Researcher: The target is a DUF2383 domain-containing protein from Bacillota.

Target sequence: MEERKIIKELNKILTLEHGHLGMYKNFLDYSDQELRRTFRRFAEIEIEHINKVKSAVLNMGGKPSTIVEGGDIIGRLFGITINLTNVQEVVKTYSWVEKKSHQGYADFVSKLEQSGGAMQQFIAEIAAANMLESRLMHLWLDDKLKSYGDHKPSQ

Starting minibinder: MIEEFIKKLEDYEKEVEKEPKSGFPKHFLEKLVKYIEGEVKYFEENLESDIAEEIKEVVEILLDVLKFYIDIAEEMDNS

Predicted starting complex, target first:
Amino acid sequence: MEERKIIKELNKILTLEHGHLGMYKNFLDYSDQELRRTFRRFAEIEIEHINKVKSAVLNMGGKPSTIVEGGDIIGRLFGITINLTNVQEVVKTYSWVEKKSHQGYADFVSKLEQSGGAMQQFIAEIAAANMLESRLMHLWLDDKLKSYGDHKPSQ
Amino acid sequence: MIEEFIKKLEDYEKEVEKEPKSGFPKHFLEKLVKYIEGEVKYFEENLESDIAEEIKEVVEILLDVLKFYIDIAEEMDNS
Repeated sequence: MEERKIIKELNKILTLEHGHLGMYKNFLDYSDQELRRTFRRFAEIEIEHINKVKSAVLNMGGKPSTIVEGGDIIGRLFGITINLTNVQEVVKTYSWVEKKSHQGYADFVSKLEQSGGAMQQFIAEIAAANMLESRLMHLWLDDKLKSYGDHKPSQ
Repeated sequence: MIEEFIKKLEDYEKEVEKEPKSGFPKHFLEKLVKYIEGEVKYFEENLESDIAEEIKEVVEILLDVLKFYIDIAEEMDNS
């Protein structure tokens, strides 16, 4: 995978992570404290993902794209509009977002490892760490979603 | 210009904040995608190849991000 294409893909990922941050920061459900605390933590994780991807762009001699502001806006719009539905839809939707984020990272890592040298392997390791965290976030959200369907009378 | 596209998103966000409605704005984002694609084609026809290619690369990032969220909205509509 060429250096120019790697920088382009990193800027795409960076823009998406800005969107995911916006989603988690716009959570409005006050009644589920576990979910509220988890989304706050997920926002912190998205900030870490942003910092790692931004550093990867800079390490390659690239420049973080100004387009990331679009990601912030889209993520806020997505969060605002989804949070007006209900908590189960929020959790379901955000689980799909993290699943697709994991898939995008996995595809990127695969291409880097198949075609790359030392630089591609270095970037793949950074991307793989974020990939794993996106999968763990997806699995947590998916398990939380199932808990609504498997309602227990212990409330 | 990228700033113009960001401005359109900002203006829409302000409208949503004034009168929030449930449901993701898939149709607005689809219209924005078509608008951006039209602007890129115009720039390709009217700018030097090197400059047009640089603009295209940045705009393709925004298009991919918009399509990511449109795809999520489509999954929600089909569920």

Modeller: Every structure and effect here is predicted, and none comes from a binding measurement.

Researcher: The first step edits the binder with P25A/V58L/E75R. P25 in helix 2 grazes target T81, while in helix 3, V58 grazes target S65 and I67 and E75 rests on target W96. What happens?

Modeller: It ranks far worse, so the starting design remains the template. A25 sits against target T81, L58 against S65 and R75 against W96, but binder Y12 loses target L77. Removing the rigid proline may shift helix 2, though any of the edits could be responsible.

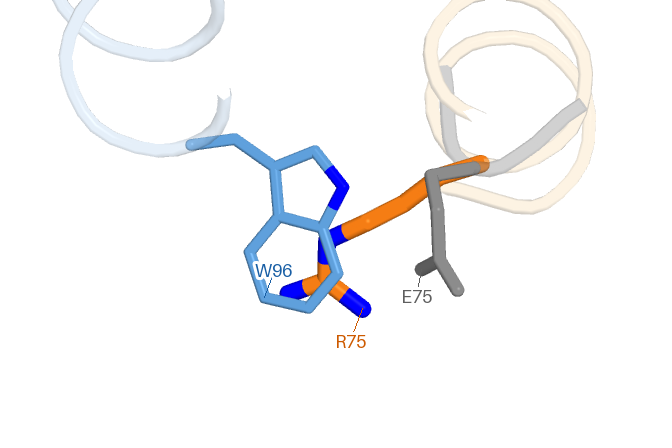
E75R beside target W96, with the old side chain gray, the new one orange and target residues blue. Dashes in these pictures mark polar contacts in a single prediction; the text goes by what most predictions agree on, which may be fewer bonds.

Researcher: What about F28Y/V58L/E75R? The same helix 3 edits now accompany one at F28, in helix 2, which has no stable target contact.

Modeller: This ranks better and becomes the template. Y28 lies against target L77 and T81, and binder P25 gains target F78 and I82. Positions 58 and 75 keep their original partners. The contrast with the previous step points to adding tyrosine, keeping proline, or both.

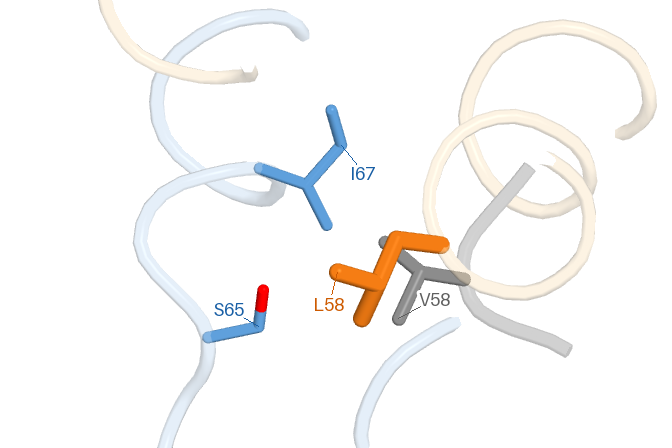
V58L with target S65 and I67.

Researcher: Next is E13Y/Y28F/F68Y. E13 in helix 1 touches target I73 and forms a salt bridge with R76. Y28 meets target L77 and T81, and F68 in helix 3 sits among target L16, V97, K100 and S101.

Modeller: The edits are predicted to diminish binding greatly. Y13 touches target R76, L77 and I80 without the salt bridge, F28 disengages, and Y68 hydrogen bonds to target H20 but leaves V97 and S101. Those losses plausibly outweigh the new bond.

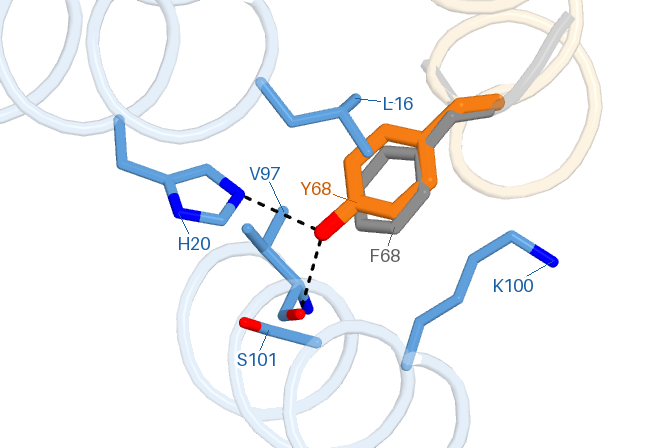
F68Y among target L16, H20, V97, K100 and S101.

Researcher: And I2F/D64E/I72L? I2 in helix 1 touches target T66 and I67. In helix 3, D64 meets target K12, and I72 meets target F78, W96, V97 and K100.

Modeller: That ranks far worse. E64 makes a salt bridge with target K12, but F2 keeps only target I67, and L72 trades target K100 for T93. Helix 2 also loses contacts, so the reshaped hydrophobic side chains may seat the binder differently.

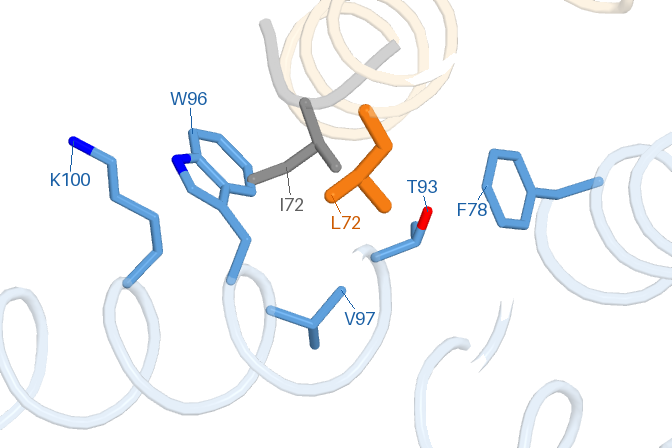
I72L with target F78, T93, W96, V97 and K100.

Researcher: How does S22N/L66K/F68T fare? Loop residue S22 brushes target T81 and L84, L66 in helix 3 covers target I74, and F68 occupies the target patch around L16 and V97.

Modeller: It ranks far worse, and no reliable bound arrangement emerges. Placing a charge against isoleucine while removing a large aromatic ring probably undermines the hydrophobic centre of the interface.

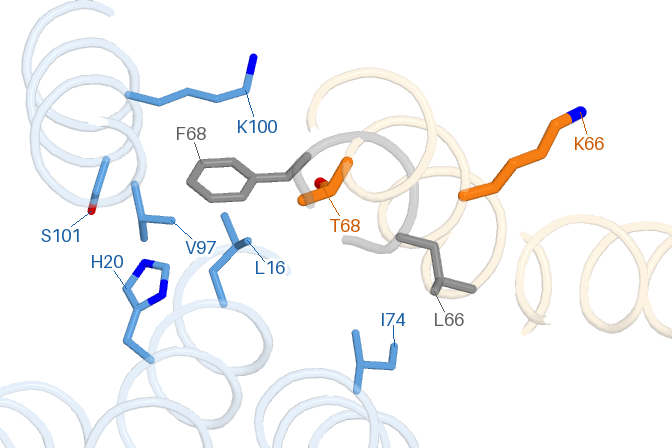
F68T and L66K overlaid on the template's pose, near target L16, I74, V97 and K100.

Researcher: Then L9R/I61V/D64T. L9 in helix 1 touches target I73, I61 in helix 3 touches target N11, K12, T15 and I67, and D64 lies against target K12.

Modeller: Binding is predicted to diminish sharply, with the binder's placement too uncertain to read contacts. Likely costs are a charge on a nonpolar surface, less bulk at 61 and the loss of an acid beside lysine.

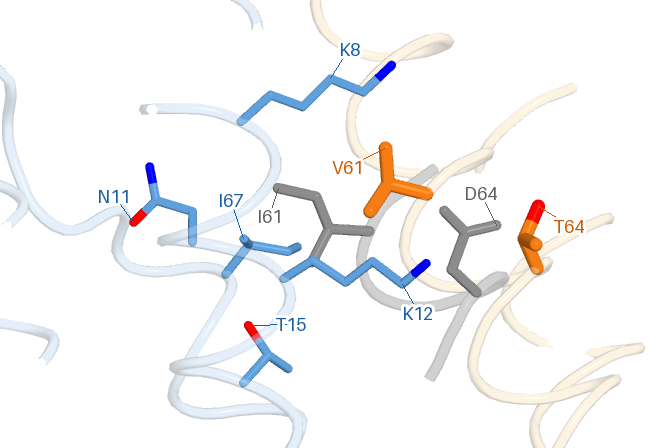
I61V and D64T overlaid on the template's pose, near target K8, N11, K12, T15 and I67.

Researcher: What of F43L/I51D/F68Y? Neither F43 in helix 2 nor I51 in helix 3 holds a target contact, whereas F68 touches target L16, V97, K100 and S101.

Modeller: This design ranks far worse. Y68 hydrogen bonds to target H20 and the V97 backbone, while binder Y69 loses packing and a hydrogen bond with that histidine. The tyrosines may compete for it. The other edits remain off the interface but could weaken the binder's fold.

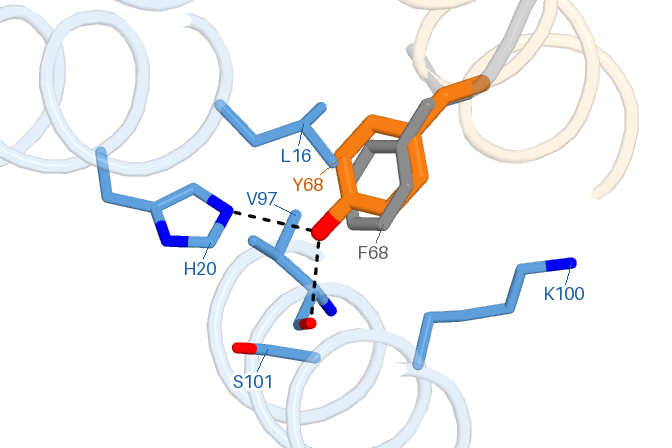
F68Y beside target H20 and V97, with L16, K100 and S101.

Researcher: Consider L9F/Y28I/Y69H. L9 touches target I73, and Y28 target L77 and T81. Y69 in helix 3 nestles among target G19, H20, I74, F78 and V97, hydrogen bonding to the H20 side chain and backbone.

Modeller: It ranks far worse and yields no dependable complex. Histidine is shorter than tyrosine and probably cannot both fill that site and reach target H20, although the accompanying edits may contribute.

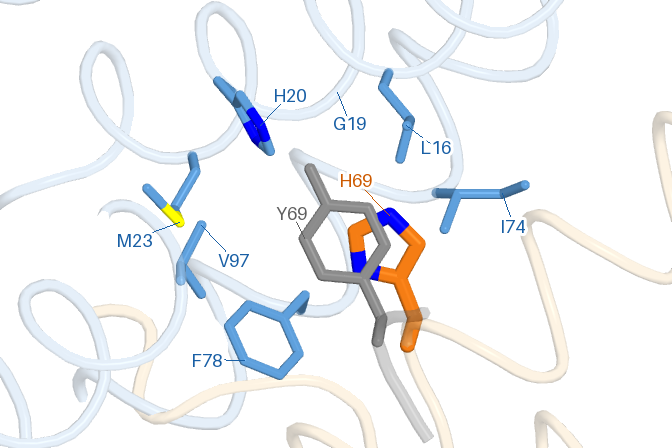
Y69H among target G19, H20, I74, F78 and V97.

Researcher: What does E17R/F24E do? E17 in helix 1 only grazes target I80, and loop residue F24 has no lasting target contact in this template.

Modeller: The pair is predicted to boost binding and is carried forward. R17 lies along target L77 and I80, despite the like charge of target R76 nearby, and binder L29 gains target L77. E24 stays free. Arginine's long chain may add packing, or glutamate may suit the loop better than an unengaged ring.

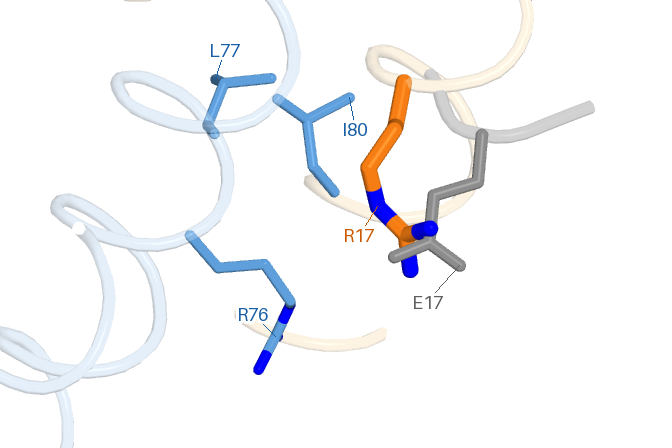
E17R with target R76, L77 and I80.

Researcher: Now E10D/V65L. E10 in helix 1 touches target I73 and pairs with R76, while V65 in helix 3 meets target T15, L16 and I74.

Modeller: It ranks worse than the new template. D10 keeps both partners and L65 adds target G71, but binder Y69 loses target G19 and its bond to the H20 backbone. The larger leucine may nudge that tyrosine out of position.

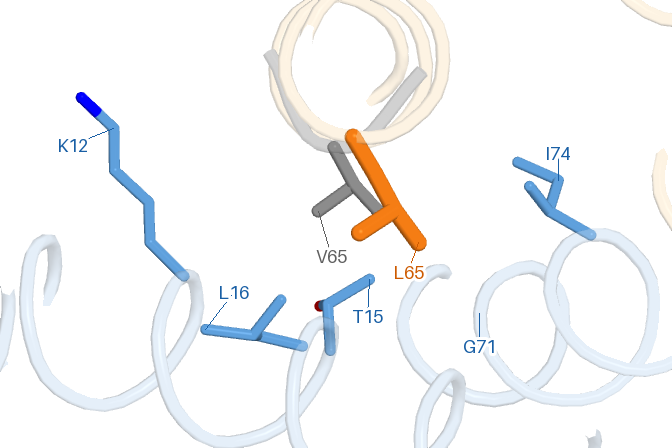
V65L with target K12, T15, L16, G71 and I74.

Researcher: And P20I/L58E/D64E? Loop residue P20 brushes target L84, L58 now rests on target I67, and D64 on target K12.

Modeller: This ranks better and takes over as the template. I20 settles against target L84, E58 hydrogen bonds to target S65, and E64 adds a salt bridge to its contact with target K12, probably through its longer reach. Each could help, but none is isolated, and D64E also appears in an earlier step that ranks far worse.

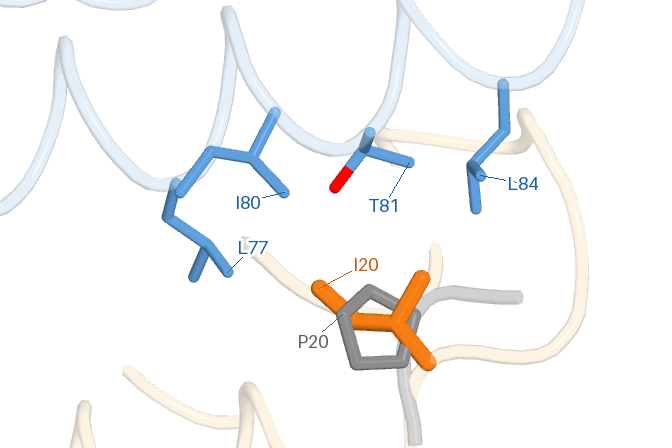
P20I near target L77, I80, T81 and L84.

Researcher: Next comes V16A/L62R/Y69D. V16 in helix 1 touches target L77, L62 in helix 3 touches target I67 and G70, and Y69 fills the site by target H20.

Modeller: These edits are predicted to diminish binding severely, leaving no trustworthy pose. Charged groups replace leucine and tyrosine on largely nonpolar surfaces, and alanine removes bulk, so lost hydrophobic packing is the likely cause.

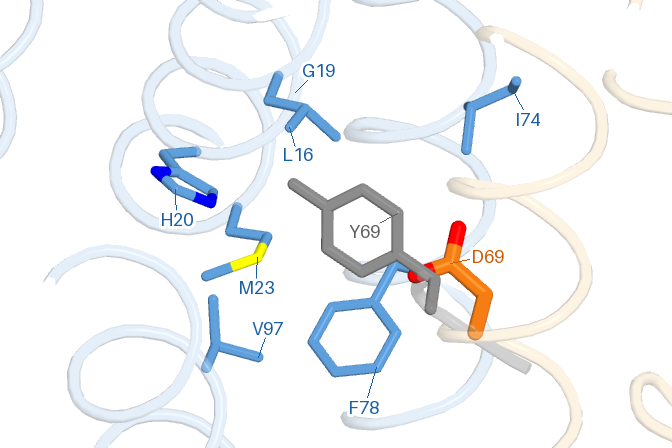
Y69D among target G19, H20, I74, F78 and V97.

Researcher: How about I20E/E58W/D77T? I20 touches target L84, E58 bonds to target S65, and D77 in helix 3 has no regular partner on the target.

Modeller: The result ranks far worse. E20 lets go of target L84, W58 exchanges the hydrogen bond for contact with target I67, and T77 stays unengaged. Binder E10 also loses its salt bridge to target R76. Tryptophan's bulk apparently does not compensate.

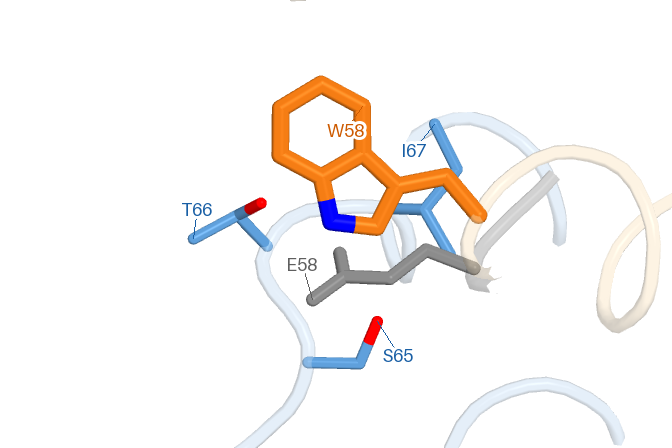
E58W with target S65, T66 and I67.

Researcher: Take R17P/E24R/E57D. R17 sits near the like-charged target R76, E24 skims target T81, and E57 in helix 3 forms a salt bridge with target R4.

Modeller: That ranks worse. P17 and D57 hold no target contact, and R24 only skims target T81 and E89. Aspartate seems too short for the salt bridge, and proline may distort helix 1 even as it removes a repulsion.

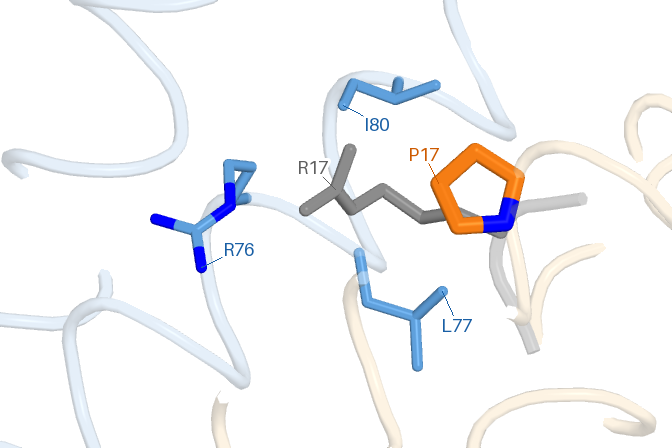
R17P near target R76, L77 and I80.

Researcher: What follows from E58I/S79E? E58 bonds to target S65, and the binder's terminal S79 makes a backbone hydrogen bond to target Q155.

Modeller: Binding is predicted to diminish. I58 leans on target I67 and E79 on target W96, with both hydrogen bonds gone. The new packing may be worth less than the polar contacts it replaces.

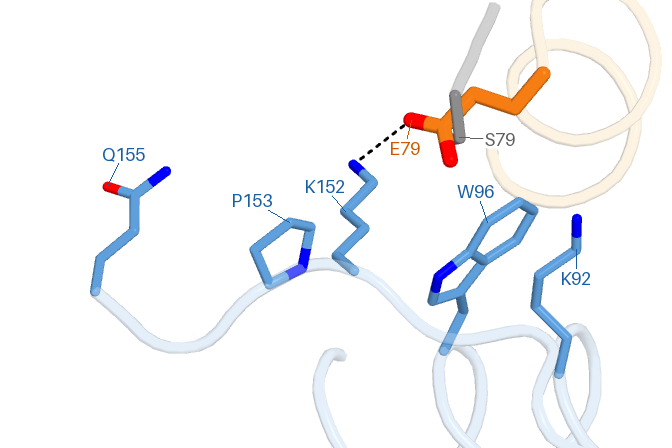
S79E with target K92, W96, K152, P153 and Q155.

Researcher: And E13L/L62M? E13 touches target I73 and L77 and pairs with R76, while L62 covers target I67 and G70.

Modeller: It ranks worse. L13 touches the same target residues without the salt bridge, and M62 adds target I74, while binder I61 loses target K12. As with E13Y, losing the charge pair is a plausible cost, though neither edit comes alone.

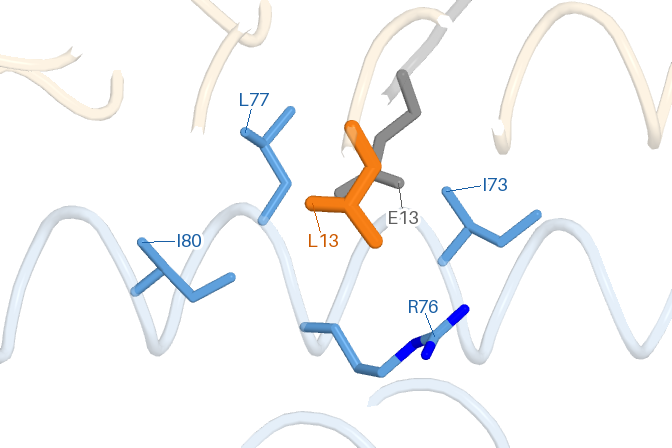
E13L beside target I73, R76, L77 and I80.

Researcher: Then Y28L/S79Y. Y28 lies against target L77 and T81, and the S79 backbone bonds to target Q155.

Modeller: The ranking is about the same, so the template stays. L28 keeps both partners, and the Y79 backbone bonds to target K92 instead. This suggests leucine can supply the packing at 28 without a ring or hydroxyl.

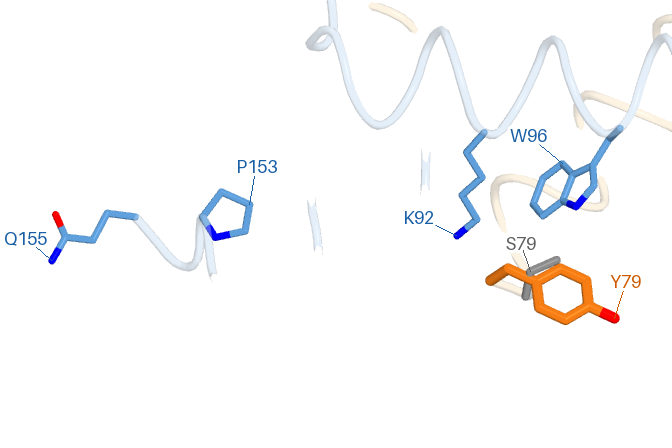
S79Y with target K92, W96, P153 and Q155.

Researcher: What about P25A/Y28H/E64D? P25 meets target F78, T81 and I82, Y28 meets target L77 and T81, and E64 pairs with target K12.

Modeller: This ranks worse. A25 retains only target I82 and H28 only target T81, whereas D64 preserves the salt bridge. Thinner hydrophobic contact from helix 2 therefore looks the likelier explanation.

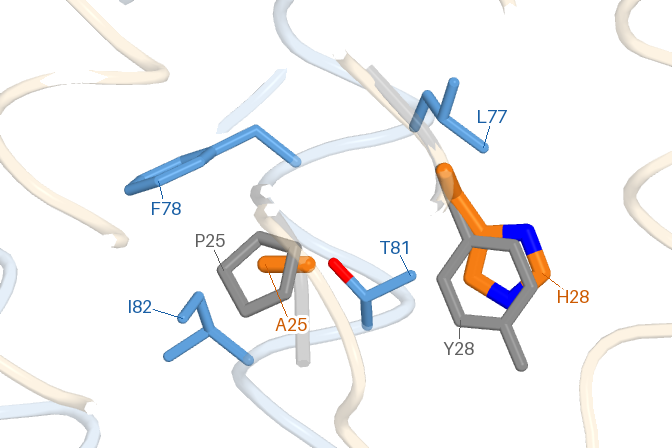
P25A and Y28H with target L77, F78, T81 and I82.

Researcher: And P25A/E58P/E64D? Again P25 touches target F78, T81 and I82 and E64 pairs with target K12, while E58 bonds to target S65.

Modeller: The combination is predicted to diminish binding greatly. A25 keeps only target T81, P58 swaps the hydrogen bond for contact with target I67, and D64 keeps its salt bridge. A proline inside helix 3 probably strains it, compounding the lost packing at 25.

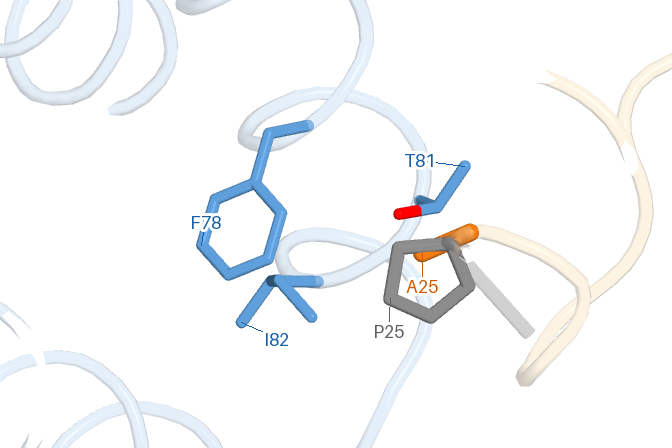
P25A beside target F78, T81 and I82.

Researcher: Which design is best overall?

Modeller: The template carrying E17R/P20I/F24E/F28Y/V58E/D64E/E75R relative to the start. It ranks far better than the starting design, and its interface is predicted with confidence.

Final sequence: MIEEFIKKLEDYEKEVRKEIKSGEPKHYLEKLVKYIEGEVKYFEENLESDIAEEIKEEVEILLEVLKFYIDIAERMDNS

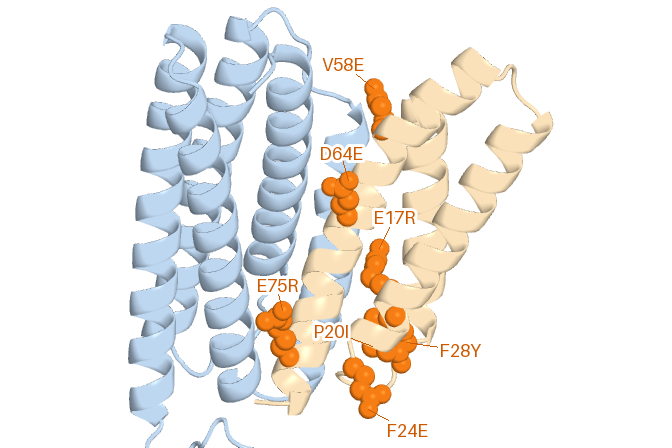
The final complex, with the target pale blue, the binder pale orange and side chains that differ from the start as orange spheres.

Researcher: So what does this target want from a binder?

Modeller: The predictions favor a closely fitted hydrophobic face on binder helix 3, made of I61, L62, V65, L66, F68, Y69 and I72. Phenylalanine at 68 suits target L16 and V97, while tyrosine at 69 both packs and bonds to target H20. The target patch from L77 to L84 is served by binder I20, P25 and a large side chain at 28, either tyrosine or leucine.

Around that core they favor glutamates: binder E10 and E13 for target R76, E57 for target R4, E64 for target K12, and E58 for a hydrogen bond to target S65. They disfavor charges at binder positions 9, 62, 66 and 69, tyrosine at 68, alanine at 25, new prolines within helices, and trading polar contacts for bulk. Since the edits all come in groups, each single-position preference remains an inference.